Designing a nanobody against ferrous iron transport protein A

Our target is ferrous iron transport protein A from Bifidobacterium, with the sequence: MSNQKFRSTPGRAPAGQTPDGKPLTVRDCPLHVDATITGIRLDPQHRFRMLELGLRVGTTIRVTQRSNAGGRVVARGPERIALDGQTAASILLNLK

Our starting nanobody, numbered sequentially rather than by an antibody scheme, is: EVQLVESGGGLVQAGGSLRLSCVASGIIIRTRIMAWYRQPPGNERDWVATIYGTVTAYADSVKGRFTVSRDNAKNTLYLQMNSLEPEDTATYYCWDQNTDIWGQGTLVTVSS

In silico complex, binder last:
Amino acid sequence: MSNQKFRSTPGRAPAGQTPDGKPLTVRDCPLHVDATITGIRLDPQHRFRMLELGLRVGTTIRVTQRSNAGGRVVARGPERIALDGQTAASILLNLK
Amino acid sequence: EVQLVESGGGLVQAGGSLRLSCVASGIIIRTRIMAWYRQPPGNERDWVATIYGTVTAYADSVKGRFTVSRDNAKNTLYLQMNSLEPEDTATYYCWDQNTDIWGQGTLVTVSS
Repeated sequence: MSNQKFRSTPGRAPAGQTPDGKPLTVRDCPLHVDATITGIRLDPQHRFRMLELGLRVGTTIRVTQRSNAGGRVVARGPERIALDGQTAASILLNLK
Repeated sequence: EVQLVESGGGLVQAGGSLRLSCVASGIIIRTRIMAWYRQPPGNERDWVATIYGTVTAYADSVKGRFTVSRDNAKNTLYLQMNSLEPEDTATYYCWDQNTDIWGQGTLVTVSS
């Protein structure tokens, strides 16, 4: 594992990373704050389902609710999309 | 045990200012997602402001008038409220998103 990925990156930037330098996800992001999807770390079938829901790299969303088991409700414009905890942990974000 | 204790509420005239404090124990707020919510009389609890690292966000109704900040040495979250209006009357709560712990609330009453 290369140390360069975590020592020299902007891991301290609050917009896209946690304080310990890990990528920020839908599961970890503050509620009610606009964020842009920067990555979707899901298998091809799940990634295709995200695309069908309009969730792709570059999409602006806002997490509006938490549910049990780490689930999240995201707002994309007027639409509300419920994501299970595993899916929420796999969608990477930058805060706006 | 995590505890959040709000203070600084009171009666203030419209156009006035107040600063609310939320002292945290049992967590270190520097790295936490922390927020202020408010509950107007007879209404649901509404989001007011969030702070996470250097990122802040505000409800549209308070943008430009309220500022969330923190003092990491005192482990204290602040809400500076300026240009207060009667519709800002509410019980204000601080909240730690990770633990889902709320403070007891502090009442702000804004009179005309």

Every structure and outcome here comes from a prediction model rather than a measurement, so real binding may differ.

We begin with I33->V + G53->V + V55->F. The binder's I33, in CDR1, rests on the target's P30. In CDR2, G53 has no steady partner and V55 lies against the target's L95. Predicted binding goes down. The model cannot place this mutant with confidence, so we have no contacts to explain the loss, and we keep the starting design as the parent sequence.

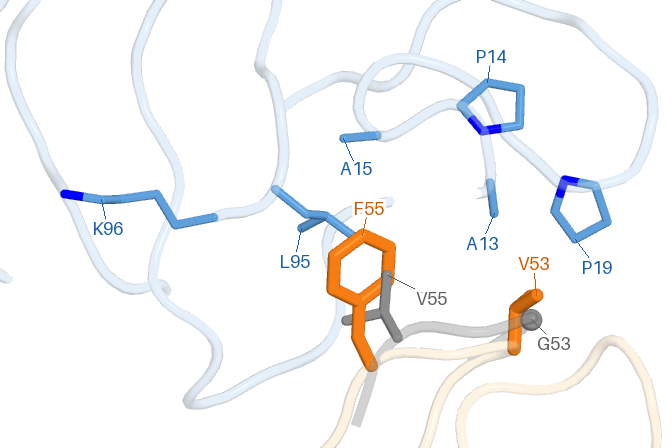
V55->F and G53->V near the target's A13, P19 and L95, with old side chains gray, new ones orange and target residues blue. Each close-up shows one of several predicted models, with close polar atoms joined by dashes; the description keeps to bonds found in a majority of the models.

Next is Y52->R + G53->R + T54->V, all in CDR2. The Y52 ring lies against the target's P19, P30 and L95, G53 is free, and T54 grazes the target's P14. This mutant is worth a look, because it severely impairs predicted binding. No reliable pose emerges. Prolines and leucine offer a nonpolar surface that suits an aromatic ring, and arginine may be a poor substitute.

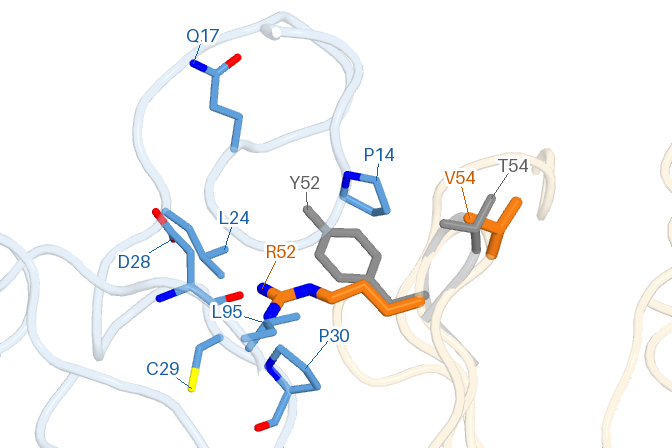
Y52->R and T54->V, overlaid on the parent's pose, near the target's P14, P30 and L95.

Now take Y52->V + G53->S + D100->N. Besides changing the same ring and glycine, this alters D100 in CDR3, which forms a salt bridge with the target's R66. Bearing these mutations, the binder is predicted to bind far less strongly, and its position is uncertain. Valine has less reach than tyrosine and asparagine lacks aspartate's charge, so either could contribute.

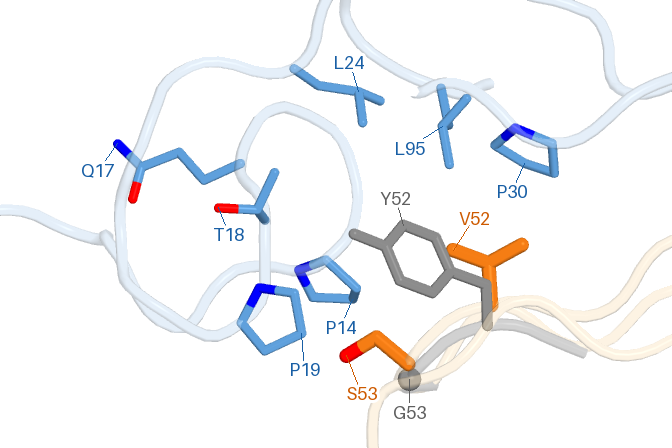
Y52->V and G53->S, overlaid on the parent's pose, near the target's P19, P30 and L95.

Y52->M + V55->I + D100->N changes the ring, the valine on the target's L95 and the partner of the target's R66. Once these mutations are made, the modelled interaction is badly undermined, again without a trustworthy pose. Keeping both CDR2 positions hydrophobic is not enough here, though the missing charge clouds the comparison.

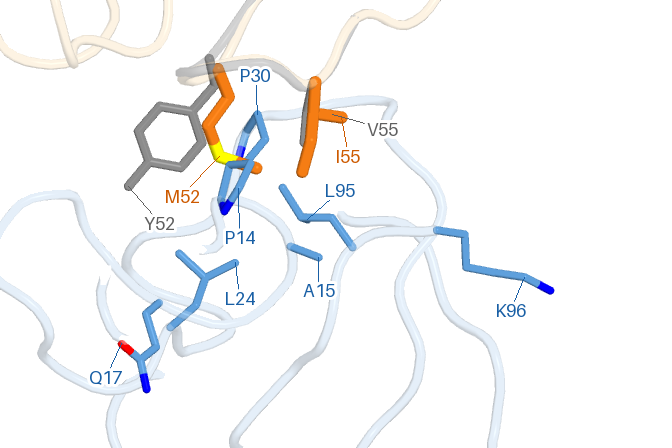
Y52->M and V55->I, overlaid on the parent's pose, near the target's P30, L95 and K96.

In T31->Y + Q97->K + D100->F, we replace T31, which touches the target's P19, along with D100 and Q97. That CDR3 glutamine hydrogen-bonds to the target's backbone at C29 and L31 and leans on P30, while its own backbone bonds to the target's R66. Predicted binding falls sharply, and the model finds no convincing arrangement. Lysine's side chain cannot accept a hydrogen bond as glutamine's can, and phenylalanine cannot form a salt bridge, both plausible costs.

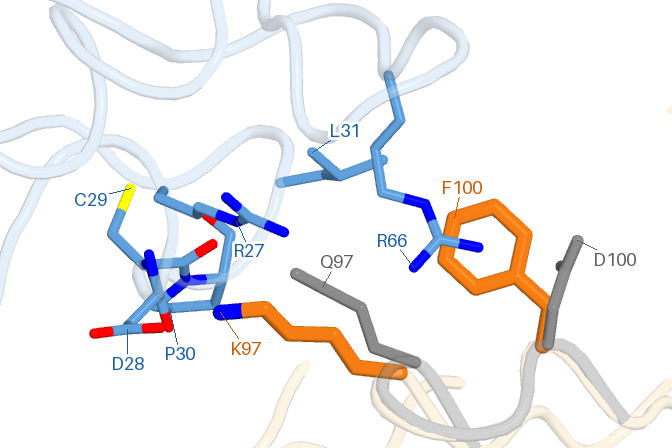
D100->F and Q97->K, overlaid on the parent's pose, near the target's C29, L31 and R66.

Then comes V55->F alone, replacing the valine that touches the target's L95. It deserves a look, because it greatly improves predicted binding. F55 covers both V33 and L95 of the target, probably because the larger ring spans a hydrophobic patch that valine only partly fills. The binder's Y52 gives up L95, while its T31 gains the target's D20 and its framework W47 gains V33. This becomes the parent sequence. It also suggests that our first mutant suffered from the other mutations, or from the combination.

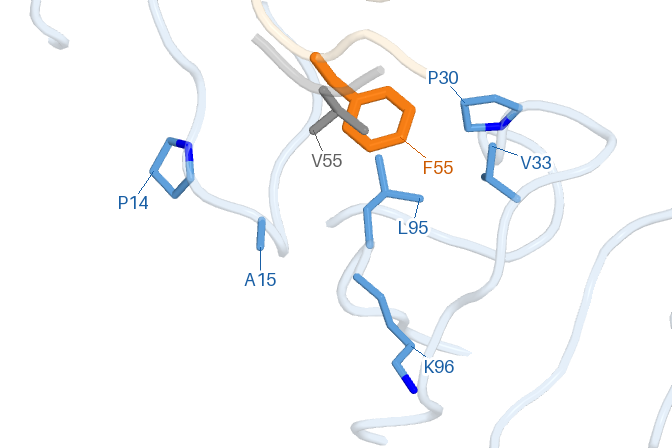
V55->F beside the target's V33, L95 and K96.

R32->N changes a CDR1 residue with no steady hold on the target. Carrying it, the binder is expected to bind with about the same strength. The asparagine finds no partner either, as fits a position outside the interface, and the parent sequence stays.

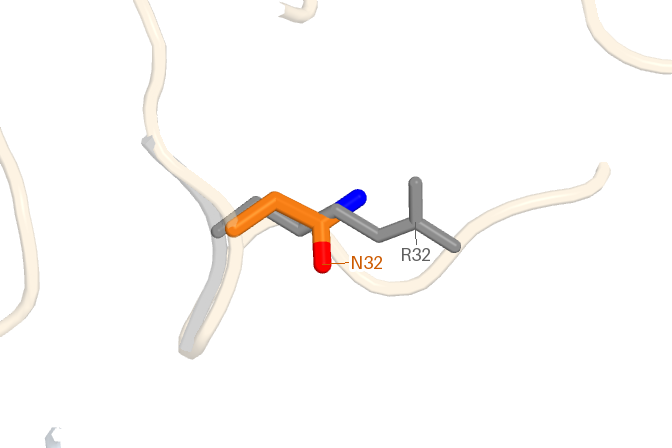
R32->N, with no target residue close enough to draw.

Consider T31->D + I33->V + G53->L. Here T31 touches the target's P19 and D20, I33 sits on P30, and G53 brushes P19. With these mutations in place, the predicted interaction is weakened. The pose shifts: the new aspartate keeps P19 but not D20, the valine keeps P30, and the leucine reaches the target's A13. The binder's F55 and W47 both lose the target's V33, although T50 picks it up. An acid near D20 may be unwelcome, but we cannot separate the effects, and we leave this mutant behind.

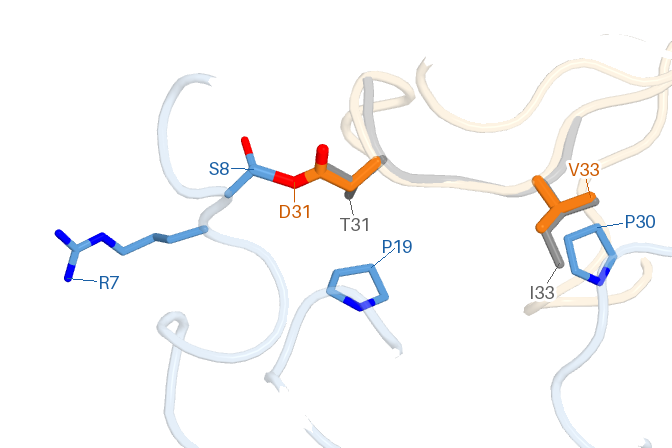
T31->D and I33->V near the target's P19 and P30, with the parent overlaid on the mutant's pose.

I33->N + Y52->E + G53->N alters the isoleucine on the target's P30, the ring now lying on T18, P19, L24 and P30, and the glycine by P19. Computed binding drops steeply. The nanobody adopts a different pose, in which E52 forms a salt bridge with the target's R47, N33 skims the target's I40 and R47, and N53 has no steady partner. Polar side chains seem ill suited to the original proline-rich surface, and the new ion pair does not compensate.

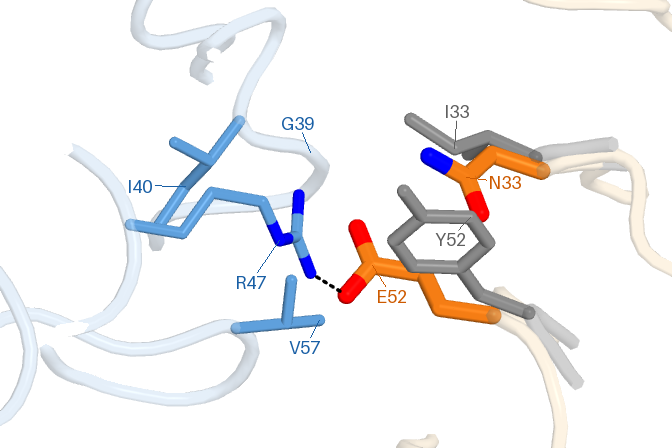
Y52->E and I33->N near the target's I40 and R47, with the parent overlaid on the mutant's pose.

F55->L replaces the ring that spans the target's V33 and L95. It is worth examining, because it greatly impairs predicted binding. Leucine holds only L95, just as valine did, and the binder's W47 also loses V33. Hydrophobicity alone seems insufficient here; the size and flat shape of phenylalanine probably matter.

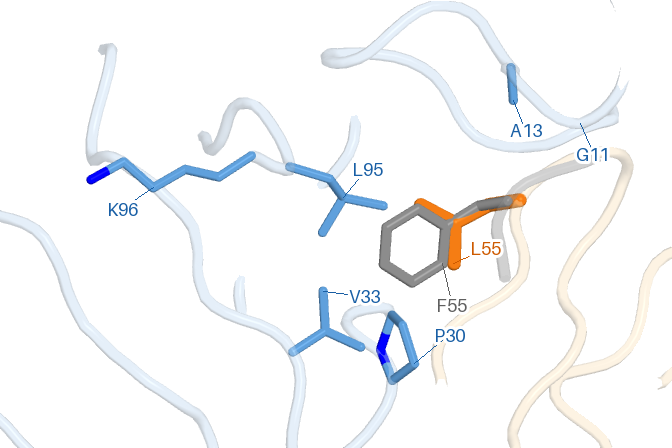
F55->L beside the target's V33 and L95.

T31->S + G53->V + F55->I changes that ring again, with the threonine on the target's P19 and D20 and the glycine by P19. So mutated, the binder is predicted to bind less strongly. In a shifted pose, S31 only grazes P19, V53 meets the target's P14, and I55 touches A15 and L95 but not V33. That fits a preference for phenylalanine, though the other mutations may share the cost. We keep the parent sequence.

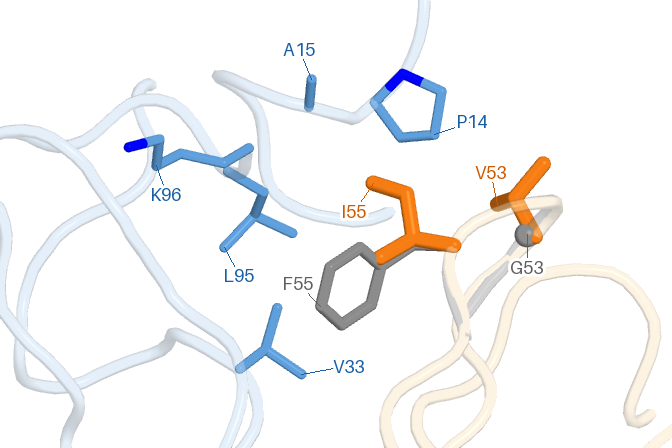
F55->I and G53->V near the target's P14, A15 and L95, with the parent overlaid on the mutant's pose.

Now Y52->W + T54->R + D100->A. Y52 covers the target's P19, P30 and nearby residues, T54 lies along G11 and R12 and hydrogen-bonds to the A13 backbone, and D100 pairs with R66. Once these mutations are made, the modelled interaction is undermined. Tryptophan keeps tyrosine's contacts and adds the target's L95, but R54 only skims its loop and A100 hardly reaches R66. The lost polar bonds are the likelier cause, and none of this is carried forward.

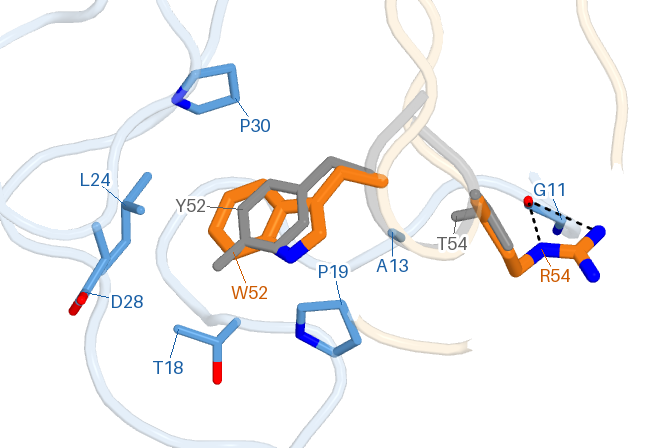
Y52->W and T54->R near the target's A13, P19 and P30.

In I28->D + G53->L + T54->R, the binder's I28, in CDR1, has no steady contact, G53 brushes the target's P19, and T54 bonds to the A13 backbone. Predicted binding goes up. The new aspartate stays free, L53 rests on A13, and R54 keeps the backbone bond despite the like charge of the target's R12 nearby. The binder's T50, Y52 and F55 gain the target's V33, L95 and A15 respectively. Meanwhile its T31 loses D20, W47 loses V33, and framework Y37 loses a hydrogen bond to the target's H32. CDR2 may be better seated overall, but no single mutation can take the credit. This is our new parent sequence.

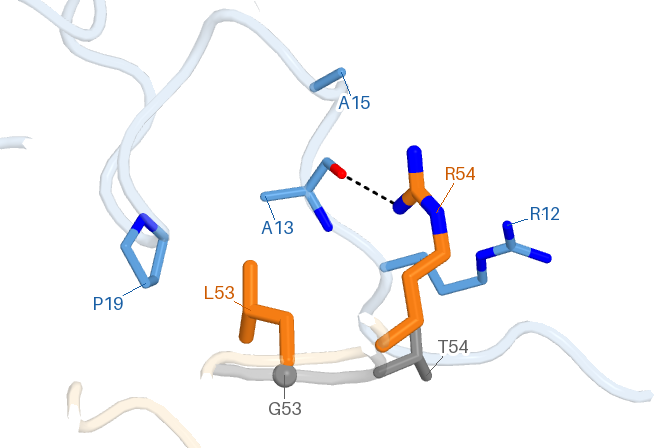
T54->R and G53->L near the target's R12, A13 and A15, with the previous parent overlaid on the mutant's pose.

F55->M + Q97->E + D100->E changes the ring now on the target's A15, L95 and K96, the glutamine bonded to the C29 and L31 backbone, and the aspartate paired with R66. This mutant merits a look, because it severely impairs computed binding. The nanobody docks differently, with M55 on the target's Q45 and F48, E97 paired with R47, and E100 on V57. These mutations look conservative, but a charged glutamate side chain cannot donate a hydrogen bond as glutamine does, which may help release the original site.

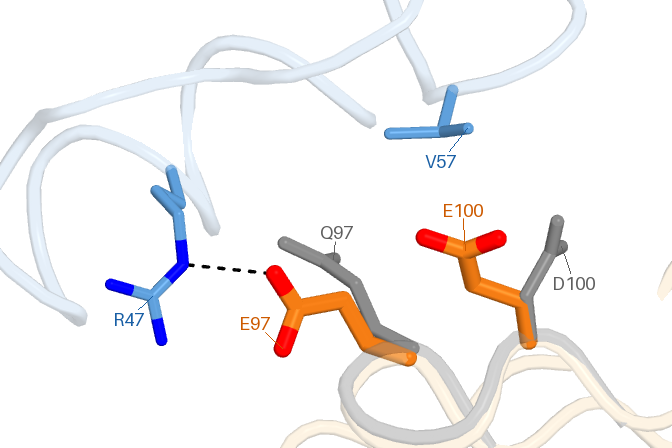
Q97->E and D100->E near the target's R47 and V57, with the parent overlaid on the mutant's pose.

Next we have I33->L + L53->Q + F55->Y, replacing residues that rest on the target's P30, on A13, and on A15, L95 and K96. Bearing these mutations, the binder is expected to bind much less strongly. With no dependable pose, we can only suspect the added polar groups or the altered branching at 33.

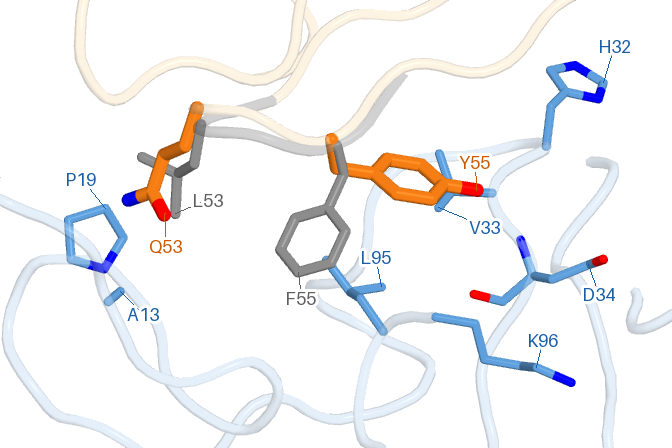
F55->Y and L53->Q, overlaid on the parent's pose, near the target's A13, V33 and L95.

In T31->I + R32->N + T56->I, T31 touches the target's P19, while R32 and the CDR2 residue T56 have no steady partners. Once these mutations are made, the predicted interaction is strengthened. I31 reaches the target's P10 as well as P19, and N32 and I56 remain free. A larger nonpolar side chain against prolines is a plausible explanation, especially as R32->N alone changed little, but its effect is not isolated. All three mutations enter the parent sequence.

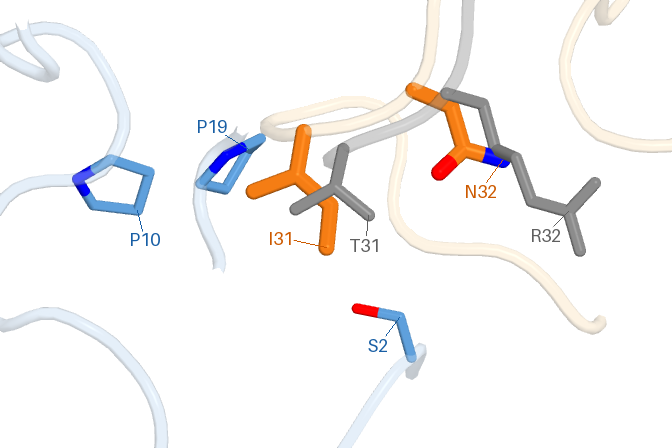
T31->I and R32->N, shown with the target's P10 and P19.

Y52->I + F55->T + A57->Q acts on CDR2, where Y52 touches the target's P30 and L95, F55 covers A15, L95 and K96, and A57 meets V33. Predicted binding goes down a long way, and the model cannot settle on a pose. Removing both rings while putting a larger polar residue beside the target's V33 probably disrupts the hydrophobic contact.

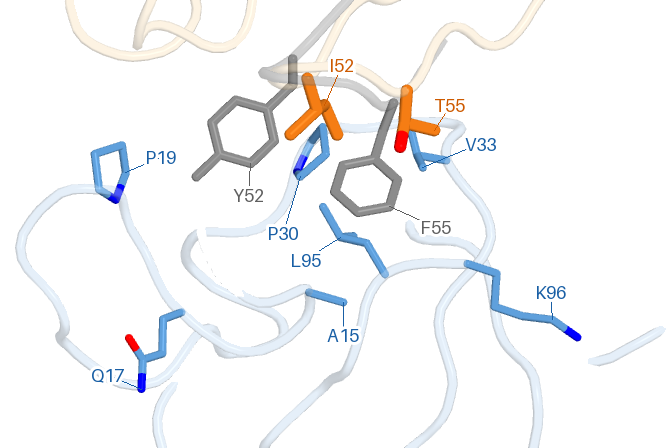
Y52->I and F55->T, overlaid on the parent's pose, near the target's P30, V33 and L95.

R54->L replaces the arginine that hydrogen-bonds to the target's A13 backbone. It is worth a look, because it impairs predicted binding. Leucine makes no steady contact. Threonine and arginine can each supply that bond, so this position seems to favor a polar side chain, and we keep arginine.

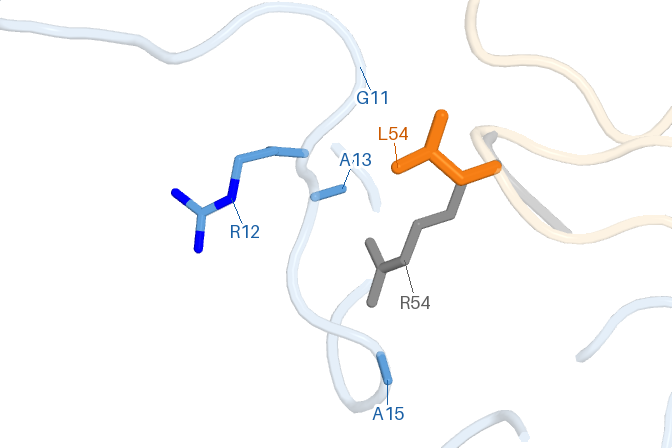
R54->L beside the target's G11, R12 and A13.

The best design therefore carries I28->D + T31->I + R32->N + G53->L + T54->R + V55->F + T56->I. It has a confidently modelled interface and is predicted to bind far better than the starting nanobody.

Its sequence is: EVQLVESGGGLVQAGGSLRLSCVASGIDIRINIMAWYRQPPGNERDWVATIYLRFIAYADSVKGRFTVSRDNAKNTLYLQMNSLEPEDTATYYCWDQNTDIWGQGTLVTVSS

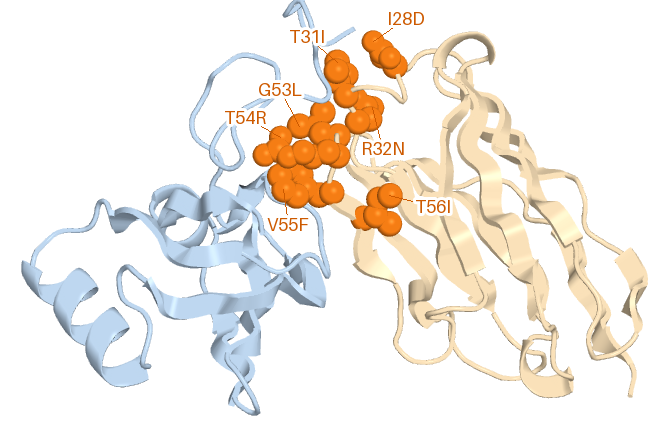
The final complex, with the target pale blue, the binder pale orange and side chains that differ from the start as orange spheres.

So what does this target want? The predictions favor nonpolar cover for its prolines and the patch around V33 and L95. The clearest preference is phenylalanine at binder position 55, over valine or leucine. Around it, they favor an aromatic residue at 52 on the target's P30 and L95, and isoleucines at 31 and 33 on P10, P19 and P30, though these were only changed in combination. The binder's L53 ends up against the target's G11, its T50 and A57 against V33, W47 against H32, and W95 against L31 and R66.

The predictions also favor keeping the binder's polar anchors: a hydrogen-bonding residue at 54 for the target's A13 backbone, glutamine at 97 for the C29 and L31 backbone, and aspartate at 100 for R66. Binder positions 28, 32 and 56 make no steady contact. What to avoid, by these predictions, is losing the rings at 52 and 55, putting charges on the hydrophobic surface, or trading the CDR3 anchors even for close chemical relatives.